# Side-chain replacements in a nanobody directed at a BrnT family toxin

The nanobody covers a surface of a BrnT family toxin from Synechococcales formed by the N-terminal loop, a neighboring helix and parts of nearby strands. The structures and effects described here are computed predictions, plausible but untested by experiment.

Target sequence: MLPLLPFEFEWDDNKCQRTLQDRGFDFGFASQAFSDPEAFRERDTRLEHGEDRVRLYGQIQKKFVVVFYIERQGRLRIISTRRANSREIQAHRQRRTNASDA

Starting nanobody: QVQLQESGGGLVQAGGSLRLSCAASGSIVNVLLVGWYRQAPGKQREFVAISGRRFIDYAGSVKGRFTISRDNAKNTVYLQMNSLEPEDTAVYYCNVVSMSGNYWGQGTQVTVSA

Predicted complex (target, then binder):
């Protein structure tokens, strides 16, 4: 048994490839946002049929991204990702500034 | 409470090599990612290397010089750092992402002298 073995993120491979084509990065790259110690998570209730998703705002190197994911049965499924917009970036920076002043 | 512990840091001359190690004090199940980050004085923490099951990546500034690896028998993550430069001077942090949380070590100092 290998306790530090990476557990696989789940995702739809076709959607991951389309995201790479459309946005210039894929879900593998986007998963780095989970390592951001300043990442911010909120529940996204806009989805139909009652399925709750988590929206993660995180920084990967110099990029800010939003990762939409759900947890199911001990796995983490990435649904989609995109670059954060300017308001989301500003909110992320403001949260970091407030934590530092505290 | 699981803690990560880095080791292998120290003082080295430019052009030298170091290997950093990271071990967990207990079991972390459902590990998604392991990684290395660094923070120089007065700067934000920056990405160095990351490894998942289907993904490995490096910061551009270290690509070709640093290698992330694992020894599954020892439950340890490594960062092999070759051709070190003074700009690599920083505290290096190990990171583990799992379903249960985002774990960080306390850091190990790497100092590269000219």
């Amino acid at each position: 048994m290998l306790p530090l073995l990476p557990f696989e993120f789940e995702w739809d491979d076709n959607k991951c490839q389309r995201t790479l084509q459309d946005r210039g990065f894929d879900f593998g790259f986007a998963s780095q946002a989970f390592s951001d110690p300043e990442a911010f998570r909120e529940r996204d209730t806009r989805l139909e049929h009652g399925e709750d998703r988590v929206r993660l705002y995180g920084q990967i190197q110099k990029k800010f991204v939003v990762v939409f994911y759900i947890e199911r049965q001990g796995r983490l499924r990435i649904i989609s990702t995109r670059r954060a917009n300017s308001r989301e970036i500003q909110a992320h920076r403001q949260r970091r500034t407030n934590a530092s002043d505290a | 409470q699981v803690q990560l512990q880095e080791s292998g840091g120290g003082l080295v001359q430019a052009g030298g090599s170091l290997r950093l190690s990271c071990a967990a004090s207990g079991s972390i199940v459902n590990v998604l990612l392991v990684g290395w980050y660094r923070q120089a004085p007065g700067k934000q923490r920056e990405f160095v290397a990351i490894s998942g099951r289907r993904f490995i990546d490096y910061a551009g500034s270290v690509k070709g010089r640093f290698t992330i690896s694992r020894d599954n028998a020892k439950n340890t993550v490594y960062l092999q750092m070759n051709s070190l430069e003074p700009e690599d001077t920083a505290v290096y942090y190990c990171n583990v992402v799992s379903m249960s949380g985002n774990y960080w070590g306390q850091g190990t100092q790497v100092t590269v002298s000219a």

Numbering is sequential along each chain and follows no antibody scheme. Every replacement is in the nanobody, and each step is compared with the reference, the best design up to that point.

## Step 1: Asn30 to Ser, Val31 to Ile, Asp57 to His

In CDR1, Asn30 rests on target Phe7, while Val31 contacts target Pro6 and hydrogen-bonds to Phe7 backbone to backbone. Asp57 in CDR2 hydrogen-bonds to target Gln32. Predicted binding is essentially unchanged, and the starting design remains the reference.

Ile31 lies against target Leu4 and Phe7, while Ser30 and His57 only graze the toxin. Binder Arg53 gains contact with target Phe7, and Arg54 loses its salt bridge to target Glu8. Gains and losses may cancel.

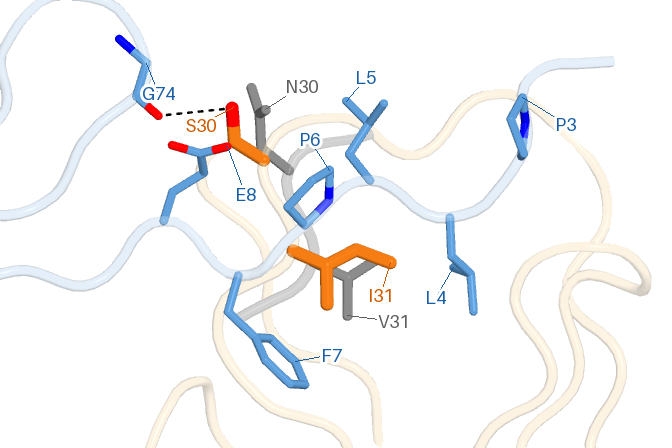
Val31 to Ile and Asn30 to Ser near target Leu4, Pro6 and Phe7, with old side chains gray, new ones orange and target residues blue. Dashes in these pictures mark polar contacts in a single prediction; only those that persist from model to model count as bonds in the text.

## Step 2: Val31 to Ile

Val31, beside target Pro6 and Phe7, is now replaced alone. Predicted binding is sharply reduced, and no reliable binding arrangement emerges. The same isoleucine is tolerated in step 1, so its effect seems to depend on the accompanying residues. Valine stays.

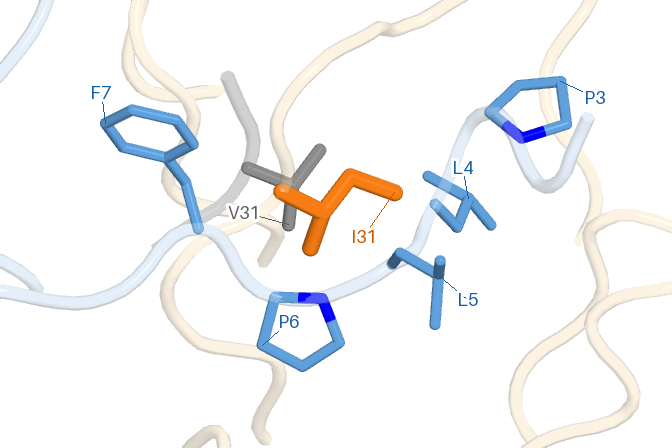
Val31 to Ile, laid onto the earlier design's pose, near target Pro6 and Phe7.

## Step 3: Leu33 to Tyr, Ile50 to His, Arg53 to His

Leu33 in CDR1 contacts target Phe9 and Ser31. In CDR2, Ile50 meets target Gln32, and Arg53 forms a salt bridge with target Glu8. The combination is expected to reduce affinity and is dropped.

The variant's placement is uncertain. A mostly neutral histidine would be a poor substitute for arginine opposite glutamate, but either of the other new rings could also be responsible.

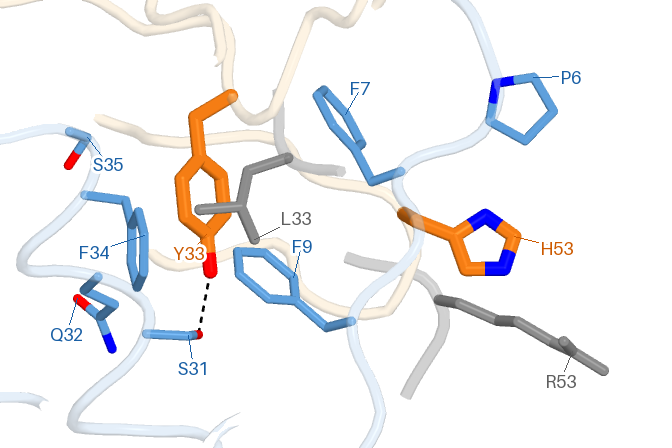
Leu33 to Tyr and Arg53 to His near target Phe7, Phe9 and Ser31.

## Step 4: Val34 to Trp

Val34 in CDR1 has no lasting contact with the toxin. With tryptophan, predicted binding is reduced and the model settles on no clear complex. The contacts offer no explanation, though the large ring may be hard to accommodate in this design. The reference stands.

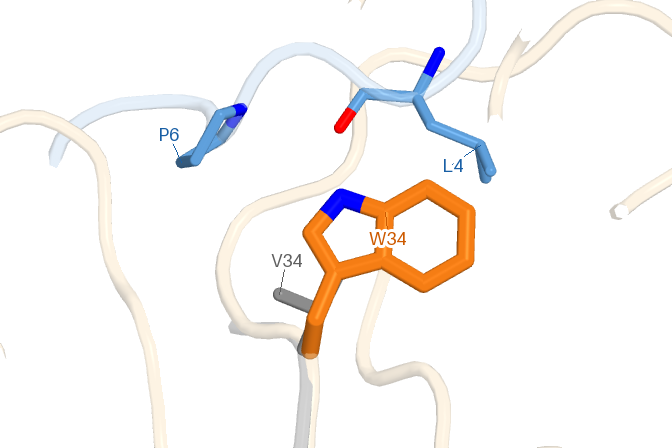
Val34 to Trp, laid onto the earlier design's pose, near target Leu4 and Pro6.

## Step 5: Asn30 to Phe, Ile50 to Tyr

Asn30 sits against target Phe7, and Ile50 against target Gln32. Placing aromatic rings at both is expected to reduce affinity, so neither is kept. The docking is unresolved; added bulk at either existing contact could prevent a close fit.

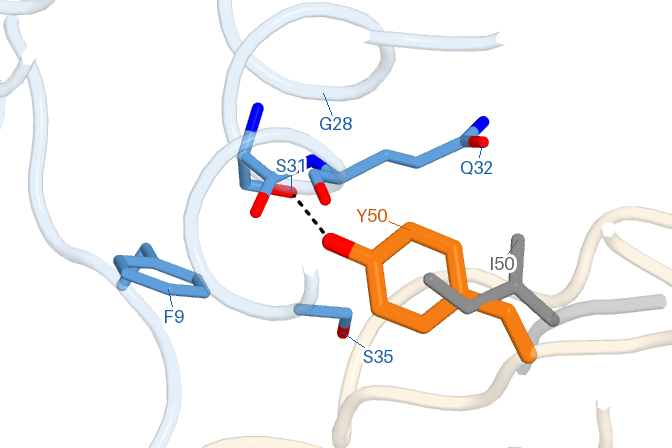
Ile50 to Tyr near target Gly28, Ser31 and Gln32.

## Step 6: Leu32 to Met, Ile50 to Pro, Asp57 to Phe

Leu32 in CDR1 touches the hydrophobic target residues Phe7, Phe9 and Leu76. Ile50 and Asp57 both engage target Gln32, the latter by a hydrogen bond. Predicted binding is greatly improved, and this variant becomes the reference.

Met32 keeps target Phe9 and Leu76, Pro50 keeps Gln32, and Phe57 covers Gly28 and Phe29 on the target helix. Binder Asn102 and Trp104 close against target Ser35, while Tyr37 loses its packing there. A ring suits the flat, nonpolar surface offered by glycine and phenylalanine, and proline may stiffen CDR2, but their contributions cannot be separated.

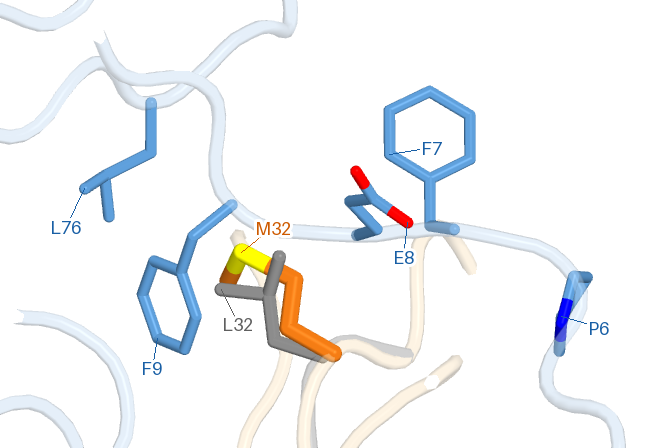
Leu32 to Met near target Phe7, Phe9 and Leu76.

## Step 7: Asn30 to Phe, Pro50 to Thr, Met99 to Ser

Asn30 contacts target Phe7, and Pro50 target Gln32. Met99 in CDR3 stretches across target Glu71, Gly74, Arg75 and Leu76. These replacements are expected to reduce affinity substantially and are discarded.

Phe30 still meets target Phe7, but Thr50 only brushes Gln32 and Ser99 hardly reaches Gly74. Binder Tyr37 loses its hydrogen bond to target Ser35, and Arg54 its salt bridge to target Glu8. Serine is probably too short to cover the surface methionine buries, although that replacement is not isolated.

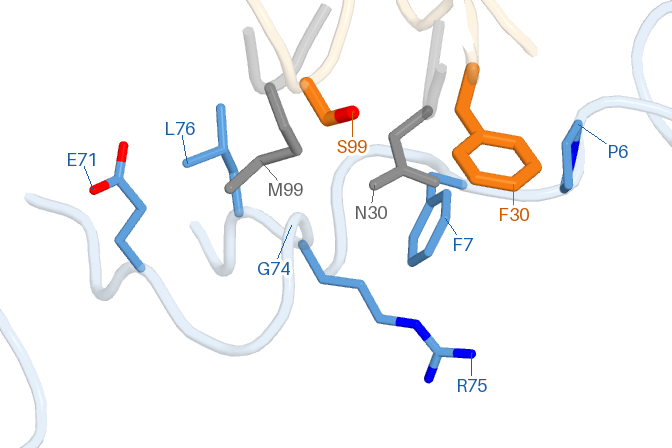
Asn30 to Phe and Met99 to Ser near target Phe7, Gly74, Arg75 and Leu76.

## Step 8: Val29 to Asn, Met32 to Leu

Val29 in CDR1 makes no persistent target contact, and Met32 lies against target Phe9 and Leu76. Predicted binding is improved, and both replacements enter the reference.

Leu32 touches the same residues as methionine, and Asn29 stays clear of the toxin. Binder Arg54 gains packing against target Glu8, and framework Asn72 against target Leu5. A subtle change in CDR1 shape could be responsible. The return to leucine suggests that the gain in step 6 does not depend on methionine.

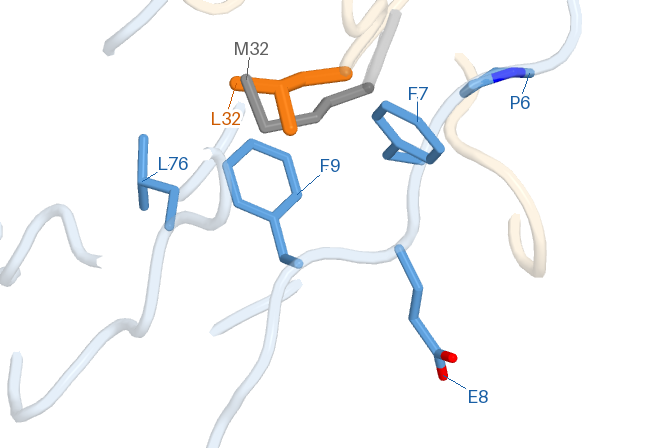
Met32 to Leu near target Phe9 and Leu76.

## Step 9: Asn30 to Val, Leu32 to Pro, Gly52 to Phe

Asn30 contacts target Phe7, Leu32 meets target Phe9 and Leu76, and Gly52 in CDR2 skims target Pro6. Predicted binding falls steeply, with no dependable pose, and the reference is retained. Proline could distort CDR1 while shortening a hydrophobic contact, and phenylalanine may not fit in glycine's place.

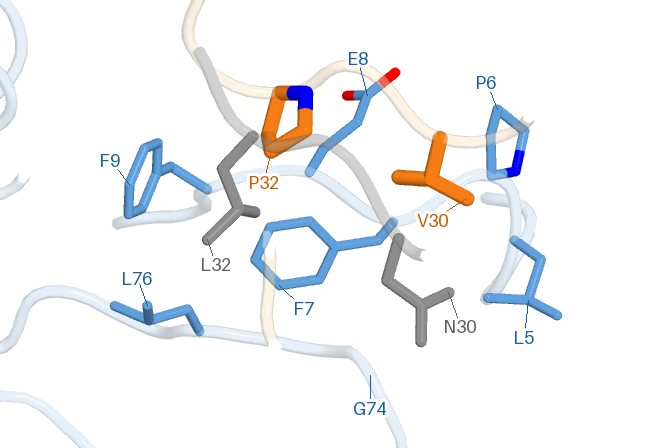
Asn30 to Val and Leu32 to Pro near target Phe7, Phe9 and Leu76.

## Step 10: Gly26 to Phe, Asn102 to Phe

Gly26 in CDR1 has no steady partner on the toxin. Asn102 in CDR3 hydrogen-bonds to the backbone of target Phe34 and Ser35. The pair is expected to reduce affinity markedly and is not adopted.

Phe26 remains out of contact, while Phe102 rests on target Pro37 without the hydrogen bonds. Binder Tyr37 also loses its bond to target Ser35. The exposed backbone at the end of this helix probably needs a polar partner, though an effect of Phe26 is not excluded.

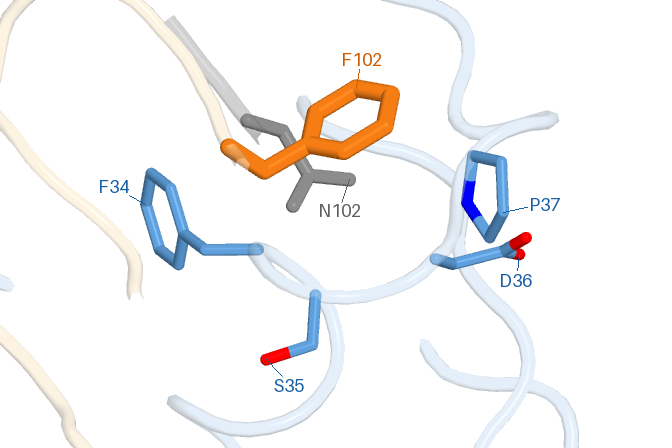
Asn102 to Phe near target Phe34, Ser35 and Pro37.

## Step 11: Gly52 to Pro, Arg54 to Leu

Gly52 lightly touches target Pro6, and Arg54 lies along target Glu8 in a salt bridge. Predicted binding is strongly reduced, so both original residues stay. No trustworthy complex is obtained. Leucine cannot pair with the glutamate, and proline may forbid a backbone shape that glycine allows.

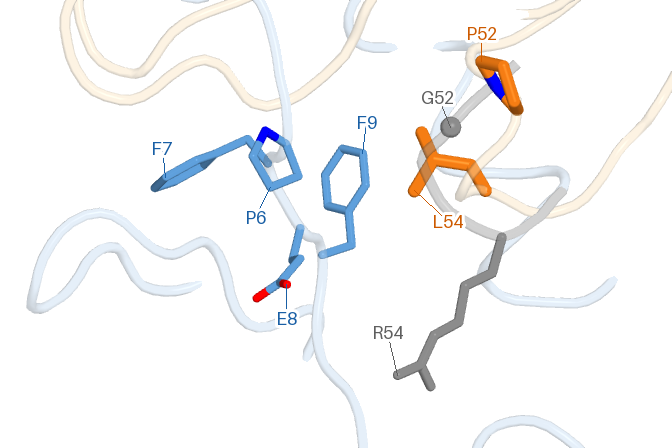
Arg54 to Leu and Gly52 to Pro near target Pro6 and Glu8.

## Step 12: Leu33 to Lys, Arg53 to Tyr, Asn102 to Thr

Leu33 contacts target Phe9, Arg53 runs along target Pro6, Phe7 and Glu8, and Asn102 bonds to the backbone of target Phe34 and Ser35. A large reduction in affinity is expected, and the reference is unchanged.

The binding mode is undefined. Each replacement carries a plausible cost: lysine puts charge beside an aromatic ring, tyrosine removes it near a glutamate, and threonine has less reach than asparagine.

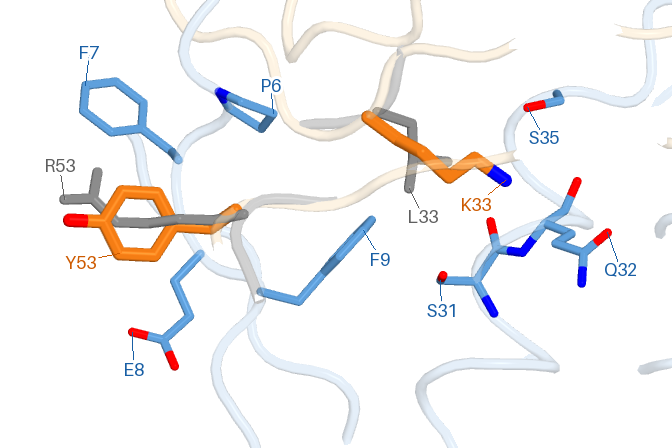
Leu33 to Lys and Arg53 to Tyr, laid onto the earlier design's pose, near target Glu8 and Phe9.

## Step 13: Val34 to Trp

In the current reference, Val34 makes marginal contact with target Leu4. Tryptophan here is expected to enhance affinity, and it is carried forward.

Trp34 settles against target Leu5, as does framework Arg70. Binder Arg53 and Asn72 gain hydrogen bonds to the backbone of target Leu5 and Leu4, respectively, while some other contacts with this loop disappear. The ring appears to give the N-terminal loop a hydrophobic resting place. The opposite result in step 4 suggests that the benefit depends on the replacements adopted since.

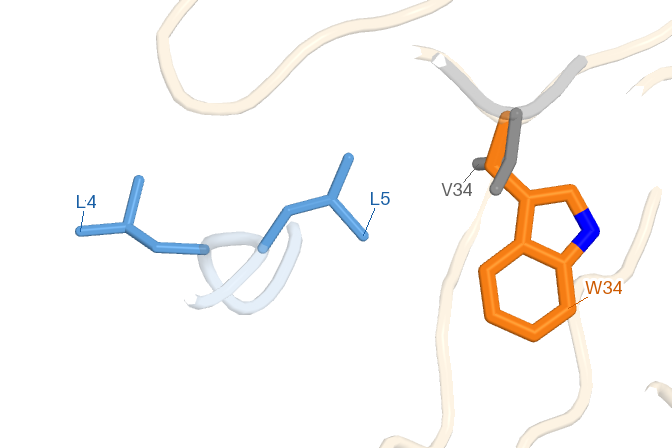
Val34 to Trp near target Leu4 and Leu5.

## Step 14: Arg54 to Tyr

Arg54 forms a salt bridge with target Glu8. With tyrosine, predicted binding is greatly reduced and the nanobody cannot be placed with confidence, so arginine stays. This and step 11 suggest a preference for positive charge. The bridge may not be the whole reason, since step 1 loses it without a net cost.

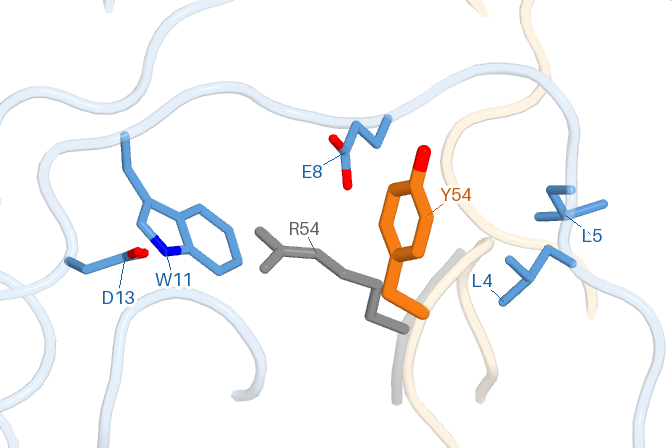
Arg54 to Tyr, laid onto the earlier design's pose, near target Glu8 and Trp11.

## Step 15: Leu32 to Ile, Leu33 to Pro

Leu32 now spans target Phe7, Glu8 and Phe9, and Leu33 also contacts Phe9. The replacements are expected to reduce affinity considerably and are set aside. No stable arrangement is predicted. Both new residues restrict the backbone more than leucine does, which may disturb the fit of CDR1.

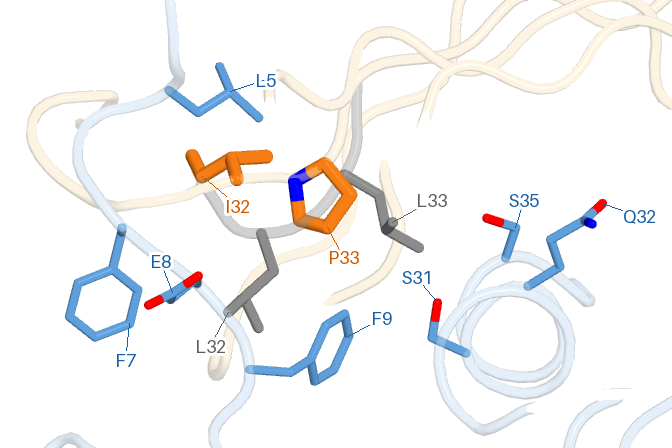
Leu33 to Pro and Leu32 to Ile, laid onto the earlier design's pose, near target Phe7, Glu8 and Phe9.

## Step 16: Pro50 to Arg

Pro50 sits against target Gln32. Arginine leaves predicted binding much reduced, with an uncertain pose, and proline is kept. A long, charged side chain probably suits this close contact with the helix less well than a compact, nonpolar one.

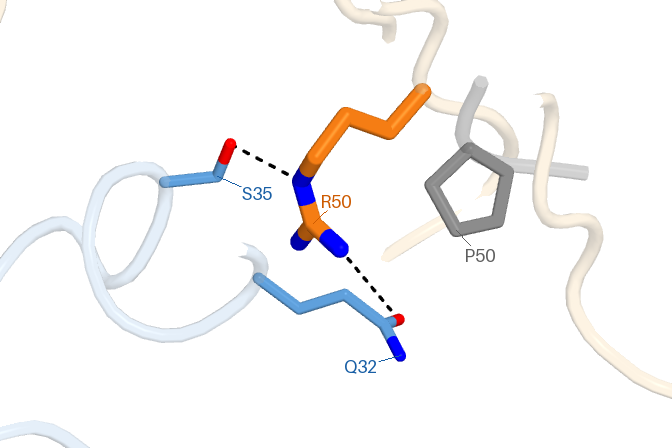
Pro50 to Arg near target Gln32 and Ser35.

## Step 17: Leu32 to Glu, Leu33 to Asp

Both leucines contact target Phe9, and Leu32 also meets target Phe7 and Glu8. Predicted binding is severely reduced, and the leucines remain. Although the model gives no credible complex, the acids would probably be costly to bury against phenylalanines and could repel target Glu8.

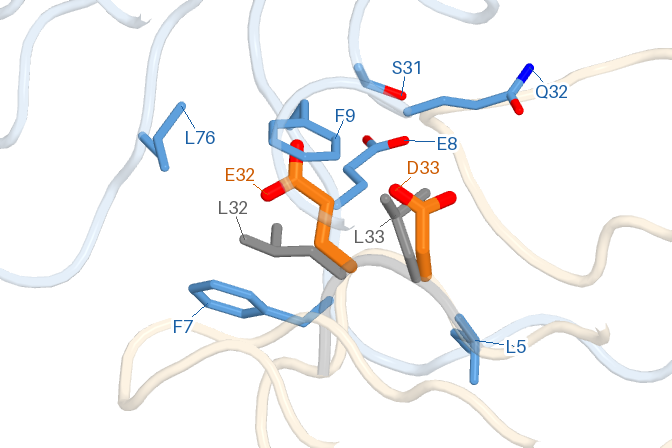
Leu32 to Glu and Leu33 to Asp, laid onto the earlier design's pose, near target Phe7, Glu8 and Phe9.

## Step 18: Pro50 to His, Gly52 to Ser

Pro50 contacts target Gln32, while Gly52 just reaches target Leu5. The pair is expected to reduce affinity greatly and is not retained.

His50 keeps target Gln32, and Ser52 grazes target Phe9. Despite some gains elsewhere, binder Val31 leaves target Leu5, and framework Phe47 loses target Phe29 and its backbone hydrogen bond to Gln61. The larger residues may shift the nanobody on the toxin.

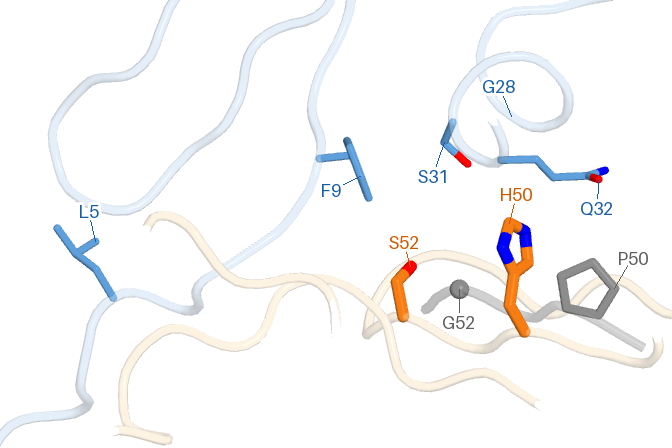
Pro50 to His and Gly52 to Ser near target Leu5, Phe9 and Gln32.

## The resulting design

The best design is that of step 13, which differs from the start by Val29 to Asn, Val34 to Trp, Ile50 to Pro and Asp57 to Phe. Its interface is modelled with confidence, and its predicted binding is greatly improved over the start.

Final nanobody: QVQLQESGGGLVQAGGSLRLSCAASGSINNVLLWGWYRQAPGKQREFVAPSGRRFIFYAGSVKGRFTISRDNAKNTVYLQMNSLEPEDTAVYYCNVVSMSGNYWGQGTQVTVSA

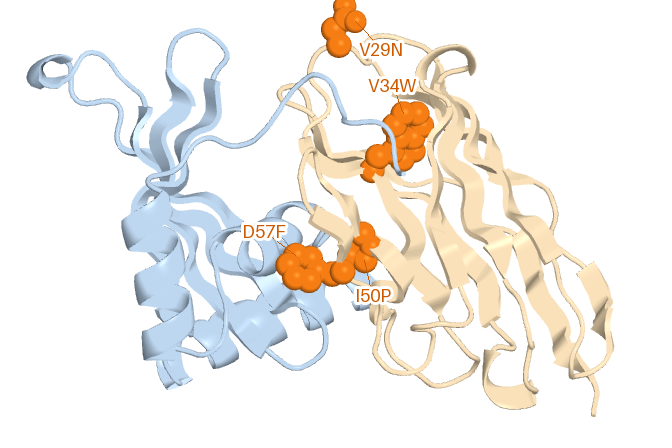
The whole final complex, with the target pale blue, the binder pale orange and side chains that differ from the start as orange spheres.

## What the target wants from a binder

Along the target's N-terminal loop, the predictions favor hydrophobic side chains: binder Leu32 and Leu33 at target Phe9, Val31 and Trp34 at target Leu5, and a long residue such as Met99 between target Phe7 and Leu76. Trp34 helps only with the other adopted replacements present. Target Glu8 is best matched by positive charge, supplied by binder Arg53 and Arg54.

On the target helix, the favored design has compact Pro50 against target Gln32, with aromatic Phe57 and Phe47 around target Phe29. At the end of the helix, binder Tyr37, Asn95, Asn102 and Trp104 supply hydrogen bonds around target Ser35.

The predictions disfavor long or bulky residues at binder position 50, charge or proline at 32 and 33, any tested substitute for Gly52, and removal of either arginine, Met99 or Asn102. Most of these cautions come from combined replacements; only Pro50 to Arg and Arg54 to Tyr among them are tested alone.